# Side-chain replacements in an antibody Fv against leghemoglobin

The target is leghemoglobin from Phaseolus vulgaris: GAFTEKQEALVNSSWEAFKGNIPQYSVVFYTSILEKAPAAKNLFSFLANGVDPTNPKLTAHAESLFGLVRDSAAQLRANGAVVADAALGSIHSQKALNDSQFLVVKEALLKTLKEAVGDKWTDELSTALELAYDEFAAGIKKAYA

The starting Fv, with each chain numbered sequentially: VH: QVQLQESGPGLVKPSETLSLTCTVSGFSIKYKLLHWVRQAPGKGLEWLGVIFNKGVTEYNTPFTSRLTISVDTSKNQFSLKLSSVTAADTAVYYCARLGFDVVAHWGQGTLVTVSS VL: EIVLTQSPDFQSVTPKEKVTITCRASQSVDIALHWYQQKPDQSPKLLIKHISELVSGIPSRFSGSGSGTDFTLTINSLEAEDAATYYCQQDKNLSLTFGQGTKLEIK

All structures and binding outcomes here are computational predictions, and none comes from an assay.

## Heavy-chain L33F

Binding-wise, the heavy-chain L33F variant is predicted to be impaired relative to the starting design, which serves as the template and is kept. In CDR-H1, L33 has no steady contact with the target, and with phenylalanine there the complex cannot be modelled reliably. The contacts do not explain the loss.

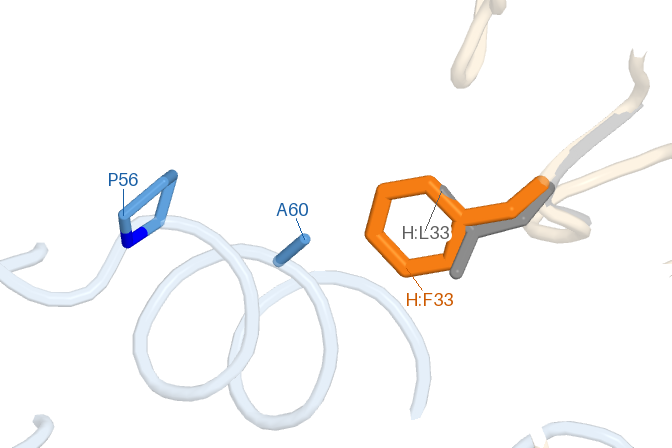
Heavy-chain L33F laid onto the template's pose, with the old side chain gray, the new one orange, and target P56 and A60 blue. Each close-up shows one of several predicted models, with close polar atoms joined by dashes; only those that persist from model to model count as bonds in the text.

## Light-chain L94I

The predicted interface for light-chain L94I is likely worse than the template's. In CDR-L3, L94 rests against target P56 and K57, whereas the isoleucine variant has no dependable placement. The two side chains are equal in size, but isoleucine branches closer to the backbone, so shape may matter here. Leucine stays.

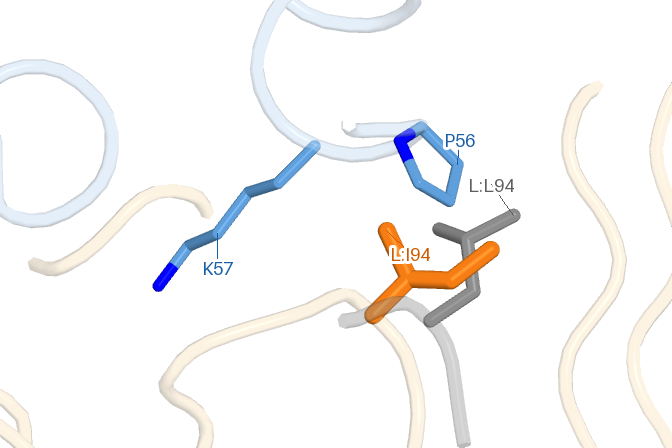
Light-chain L94I beside target P56 and K57.

## Heavy-chain F100L

F100L on the heavy chain brings predicted binding down from the template's level. This CDR-H3 phenylalanine lies against target A60, H61, S64 and S90, and with leucine the binding arrangement becomes uncertain. Leucine is also hydrophobic, but it probably cannot replace the broad, flat surface of the ring. F100 is retained.

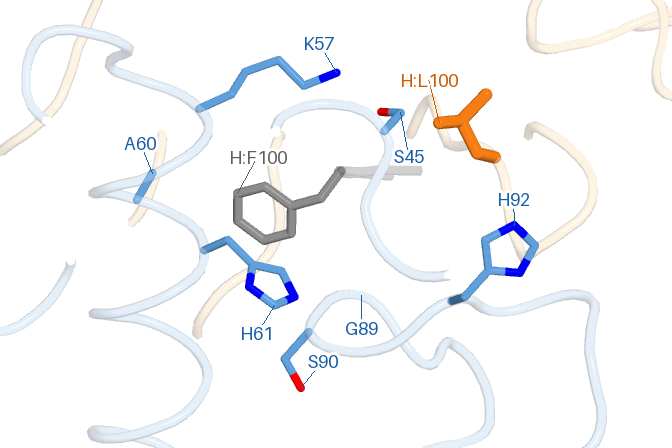
Heavy-chain F100L overlaid on the template's pose, among target residues including A60, H61, S90 and H92.

## Heavy-chain Y31I

In terms of binding, the heavy-chain Y31I variant is expected to be impaired. Y31 in CDR-H1 covers S64, G67 and L68 on a target helix and makes a backbone hydrogen bond to S64. The variant yields no trustworthy pose. Glycine leaves a shallow spot on a helix, which may suit a ring better than a branched side chain. The template stands.

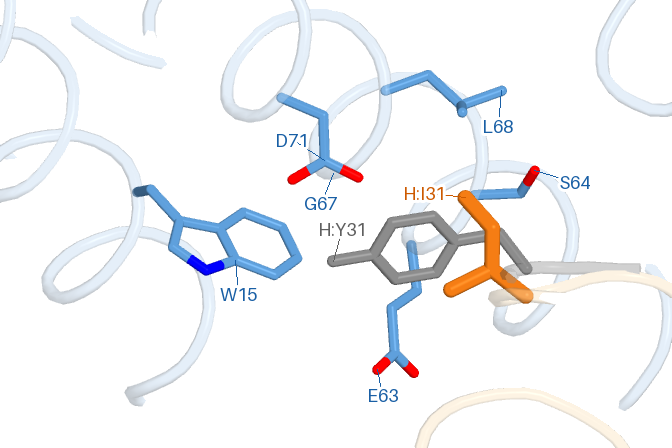
Heavy-chain Y31I laid onto the template's pose near target W15, S64, G67 and L68.

## Heavy-chain Y31T

The modelled interface for heavy-chain Y31T is likely poorer than the template's. Where tyrosine lies along the target helix, threonine leaves the Fv without a convincing placement. It has a hydroxyl but neither the ring nor the reach, suggesting that a hydroxyl alone is insufficient. Tyrosine stays.

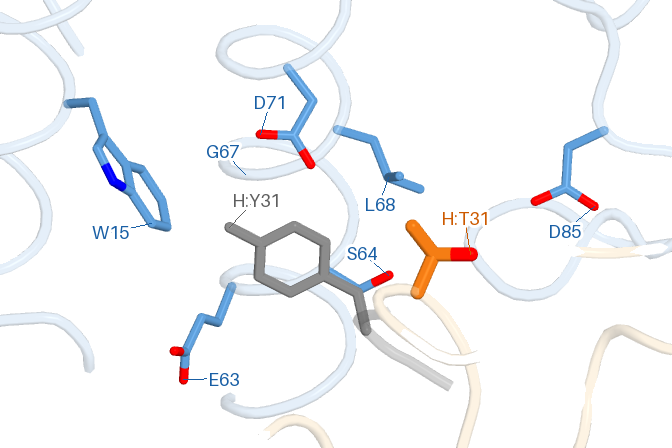
Heavy-chain Y31T overlaid on the template's pose near target W15, S64, G67, L68 and D85.

## Heavy-chain L98E

L98E on the heavy chain sends predicted binding far above the template's. L98 in CDR-H3 has no consistent target partner, while glutamate just reaches target K57 and H61. The pose also shifts: heavy-chain F100 gives up its packing against target A60, H61 and S64, settles against F44 and gains a backbone hydrogen bond to H61.

A negative charge near the target lysine is plausibly favorable, but such light contact suggests that the rearrangement contributes too. This variant becomes the template.

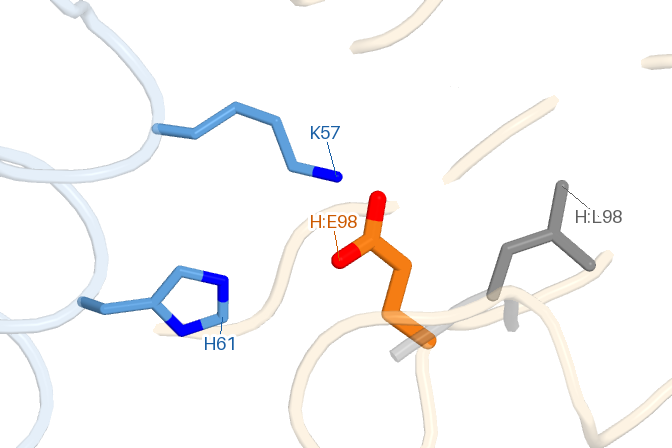
Heavy-chain L98E with target K57 and H61.

## Heavy-chain L33F alongside E98

Binding-wise, the heavy-chain L33F variant is now predicted to be essentially unchanged. In the shifted pose L33 grazes target H61, and phenylalanine presses against both A60 and H61. Heavy-chain F100 also gains contact with target L88, and heavy-chain H105 hydrogen-bonds to the backbone of target A87. These added contacts bring no clear benefit, so the template keeps leucine.

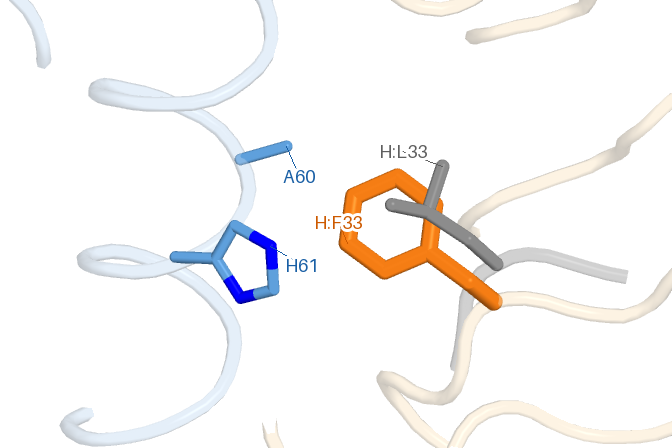
Heavy-chain L33F with target A60 and H61.

## Heavy-chain A104W

The computed interface for heavy-chain A104W is likely far worse than the template's. A104 in CDR-H3 makes no steady target contact, and with tryptophan no reliable complex emerges. The large indole may crowd the target or distort the loop, since a position without contacts need not have room to spare. Alanine is kept.

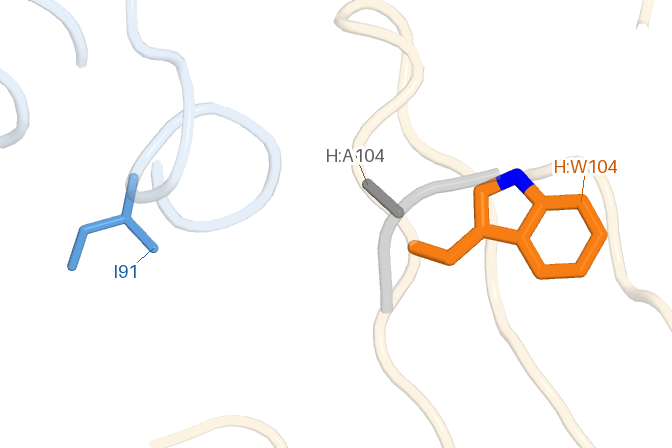
Heavy-chain A104W near target I91.

## Light-chain L94F

L94F on the light chain lowers predicted binding relative to the template. Phenylalanine meets the same target residues as leucine, P56 and K57, and heavy-chain F100 regains packing against target H61, so the contacts do not account for the decline. Together with L94I, this suggests that leucine's particular shape fits best of the three, and it stays.

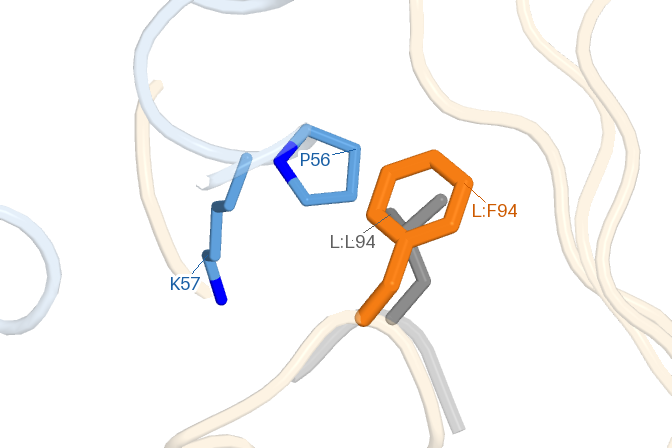
Light-chain L94F beside target P56 and K57.

## Heavy-chain H105F

For binding, the heavy-chain H105F variant is predicted to be about unchanged. The CDR-H3 histidine brushes target A87 and S90, and phenylalanine is just as loosely associated with L88, S90 and I91. Neither ring seems engaged enough in this template for its polarity to matter. Histidine remains.

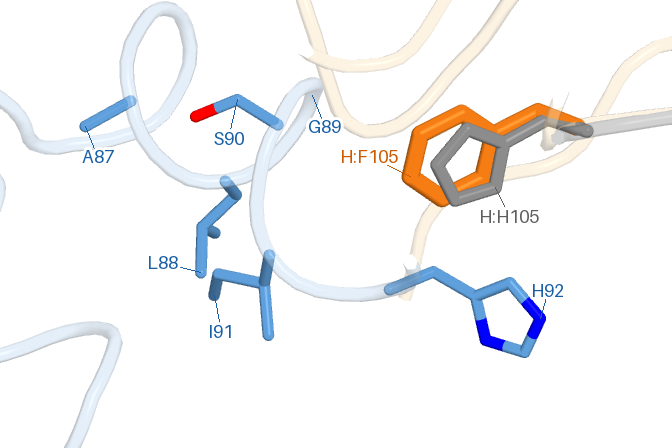
Heavy-chain H105F along the target stretch from A87 to H92.

## Heavy-chain V56K

The predicted interface for heavy-chain V56K is likely better than the template's. V56 in CDR-H2 has no lasting target contact, whereas the longer, positively charged lysine forms a salt bridge with target E63.

Elsewhere, heavy-chain Y31, K32 and L33 gain packing against target D71, L68 and H61, respectively, and heavy-chain K30 no longer sits close to the like charge of target R70. Heavy-chain F52 and F100 lose their respective contacts with target E63 and F44. The new charge pair is the simplest explanation, though these adjustments may contribute. K56 joins E98 in the template.

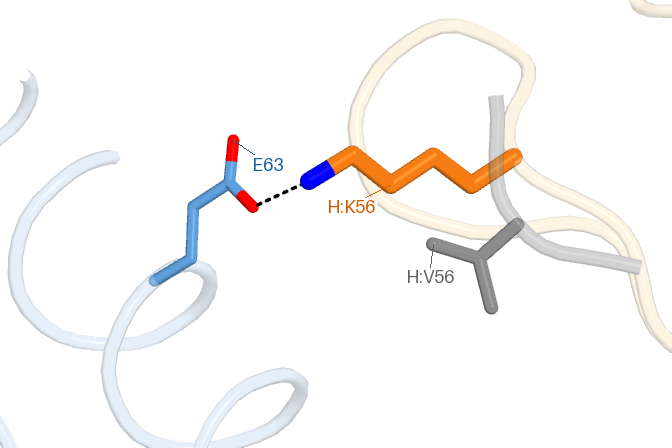
Heavy-chain V56K with target E63.

## Heavy-chain L33F alongside K56 and E98

L33F on this heavy chain raises predicted binding above the template's. Leucine leans only on target H61, while phenylalanine spans A60, H61 and S64. Heavy-chain Y31 loses its contact with target D71, as does light-chain S56 with target Q94.

The same replacement is unfavorable in the starting design and neutral with E98 alone. Presumably the two accepted replacements together position the loop so that the ring can lie usefully along the helix. F33 is carried into the template.

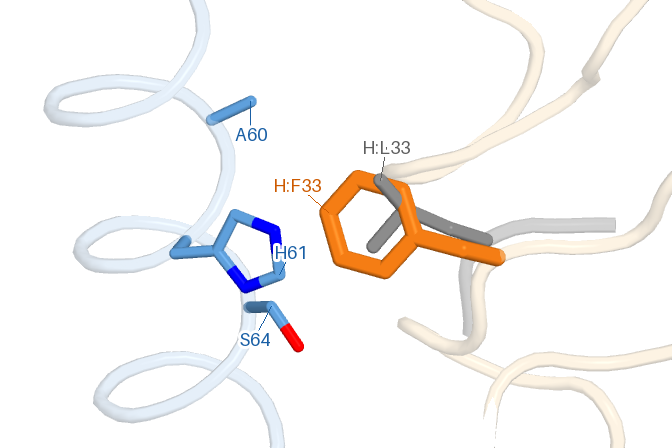
Heavy-chain L33F with target A60, H61 and S64.

## Heavy-chain Y31G

Binding-wise, the heavy-chain Y31G variant is modelled as impaired. Glycine preserves the backbone hydrogen bond to target S64 but loses all of tyrosine's packing against W15, S64, G67 and L68. Heavy-chain K30 gains contact with target D71 and again approaches the positive R70. As with isoleucine and threonine, the missing aromatic surface is the probable cause, and Y31 stays.

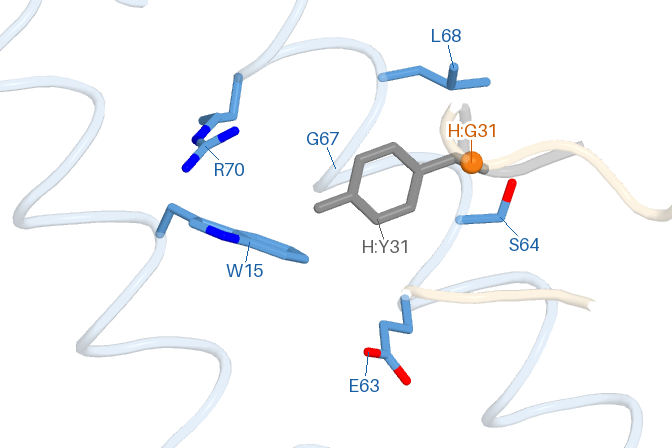
Heavy-chain Y31G near target W15, S64, G67, L68 and R70.

## Light-chain L54R

The computed interface for light-chain L54R is likely on a par with the template's. L54 in CDR-L2 skims target S93 and Q94, and arginine skims only Q94. The new charge finds no acidic target partner, and the position appears peripheral. The replacement is not adopted.

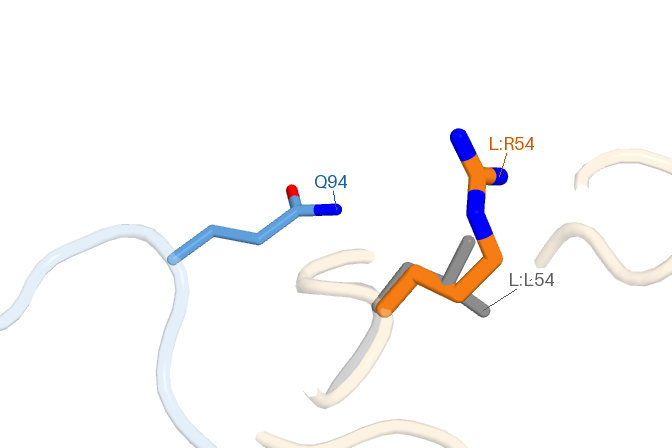
Light-chain L54R near target Q94.

## Heavy-chain G99A

G99A on the heavy chain leaves predicted binding roughly flat against the template. This CDR-H3 glycine has only marginal contact with target A87, L88 and I91, and alanine keeps a faint touch on A87. The loop apparently accommodates a methyl group without profiting from it. Glycine is retained.

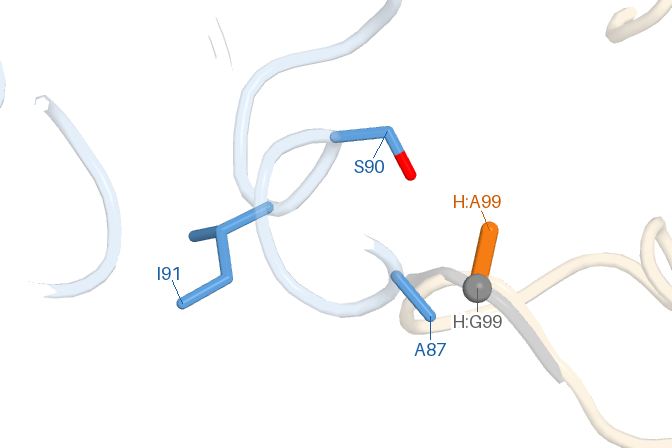
Heavy-chain G99A with target A87, S90 and I91.

## Heavy-chain F52G

In terms of binding, the heavy-chain F52G variant is predicted to be severely impaired. F52 in CDR-H2 sits against target A60, and without its side chain the Fv has no credible pose. That contact alone seems too modest to explain so large a loss. The ring may also brace neighboring binder residues, and glycine may loosen the loop. F52 stays.

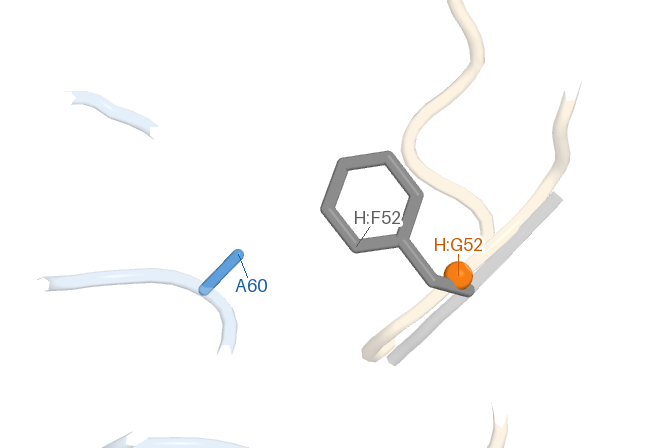
Heavy-chain F52G laid onto the template's pose beside target A60.

## Light-chain D91G

The modelled interface for light-chain D91G is likely about equal to the template's. D91 in CDR-L3 makes both a salt bridge and a backbone hydrogen bond with target K57. Glycine keeps only the latter, while heavy-chain V2 gains contact with target A86. The salt bridge may add little, perhaps because heavy-chain E98 offers another negative charge nearby. The template keeps D91.

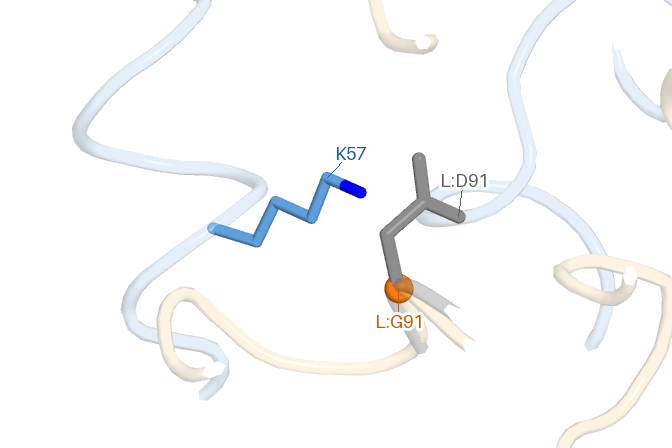
Light-chain D91G with target K57.

## Heavy-chain L33F, V56K and L98E together

The best design overall carries these three replacements and is predicted to bind far better than the starting Fv, with a confidently modelled interface.

Its sequence: VH: QVQLQESGPGLVKPSETLSLTCTVSGFSIKYKFLHWVRQAPGKGLEWLGVIFNKGKTEYNTPFTSRLTISVDTSKNQFSLKLSSVTAADTAVYYCAREGFDVVAHWGQGTLVTVSS VL: EIVLTQSPDFQSVTPKEKVTITCRASQSVDIALHWYQQKPDQSPKLLIKHISELVSGIPSRFSGSGSGTDFTLTINSLEAEDAATYYCQQDKNLSLTFGQGTKLEIK

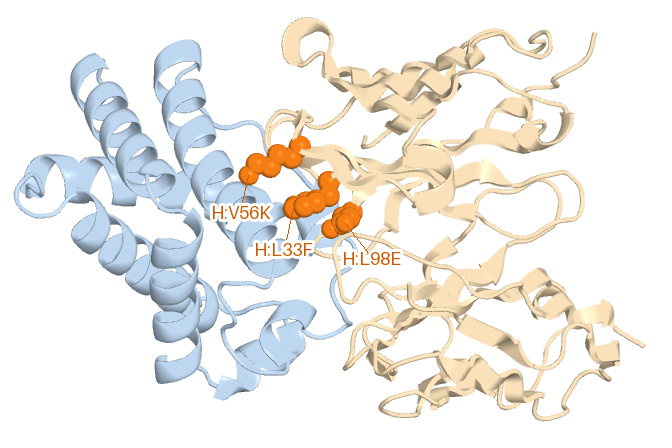
The whole final complex, with the target pale blue, the binder pale orange, and heavy-chain F33, K56 and E98 as orange spheres.

## What this target wants from a binder

The predictions favor aromatic side chains along the target helix from A60 to L68. Heavy-chain Y31 covers the surface around target G67, heavy-chain F52 meets target A60, and heavy-chain F33 helps once K56 and E98 are present. Heavy-chain F100, preferred over leucine in the starting pose, ends up against target F44 and H92. Light-chain position 94 favors leucine against target P56 and K57.

Around this packing, the predictions favor complementary charges: glutamate at heavy-chain 98, whose large benefit comes with a shifted pose and little direct contact, and lysine at heavy-chain 56, opposite target E63. The final model also pairs heavy-chain K30 with target D71, and heavy-chain K32 and R97 with target D85, although no variant tests these pairs. A modelled salt bridge can be dispensable, as light-chain D91G suggests.

The predictions argue against removing the rings at heavy-chain 31, 52 and 100, putting tryptophan in place of the small heavy-chain A104, or using isoleucine or phenylalanine at light-chain 94. They are largely indifferent to the replacements tried at heavy-chain 99 and 105 and light-chain 54. They also favor retesting a rejected side chain after other parts of the interface change, because its value can depend on the template.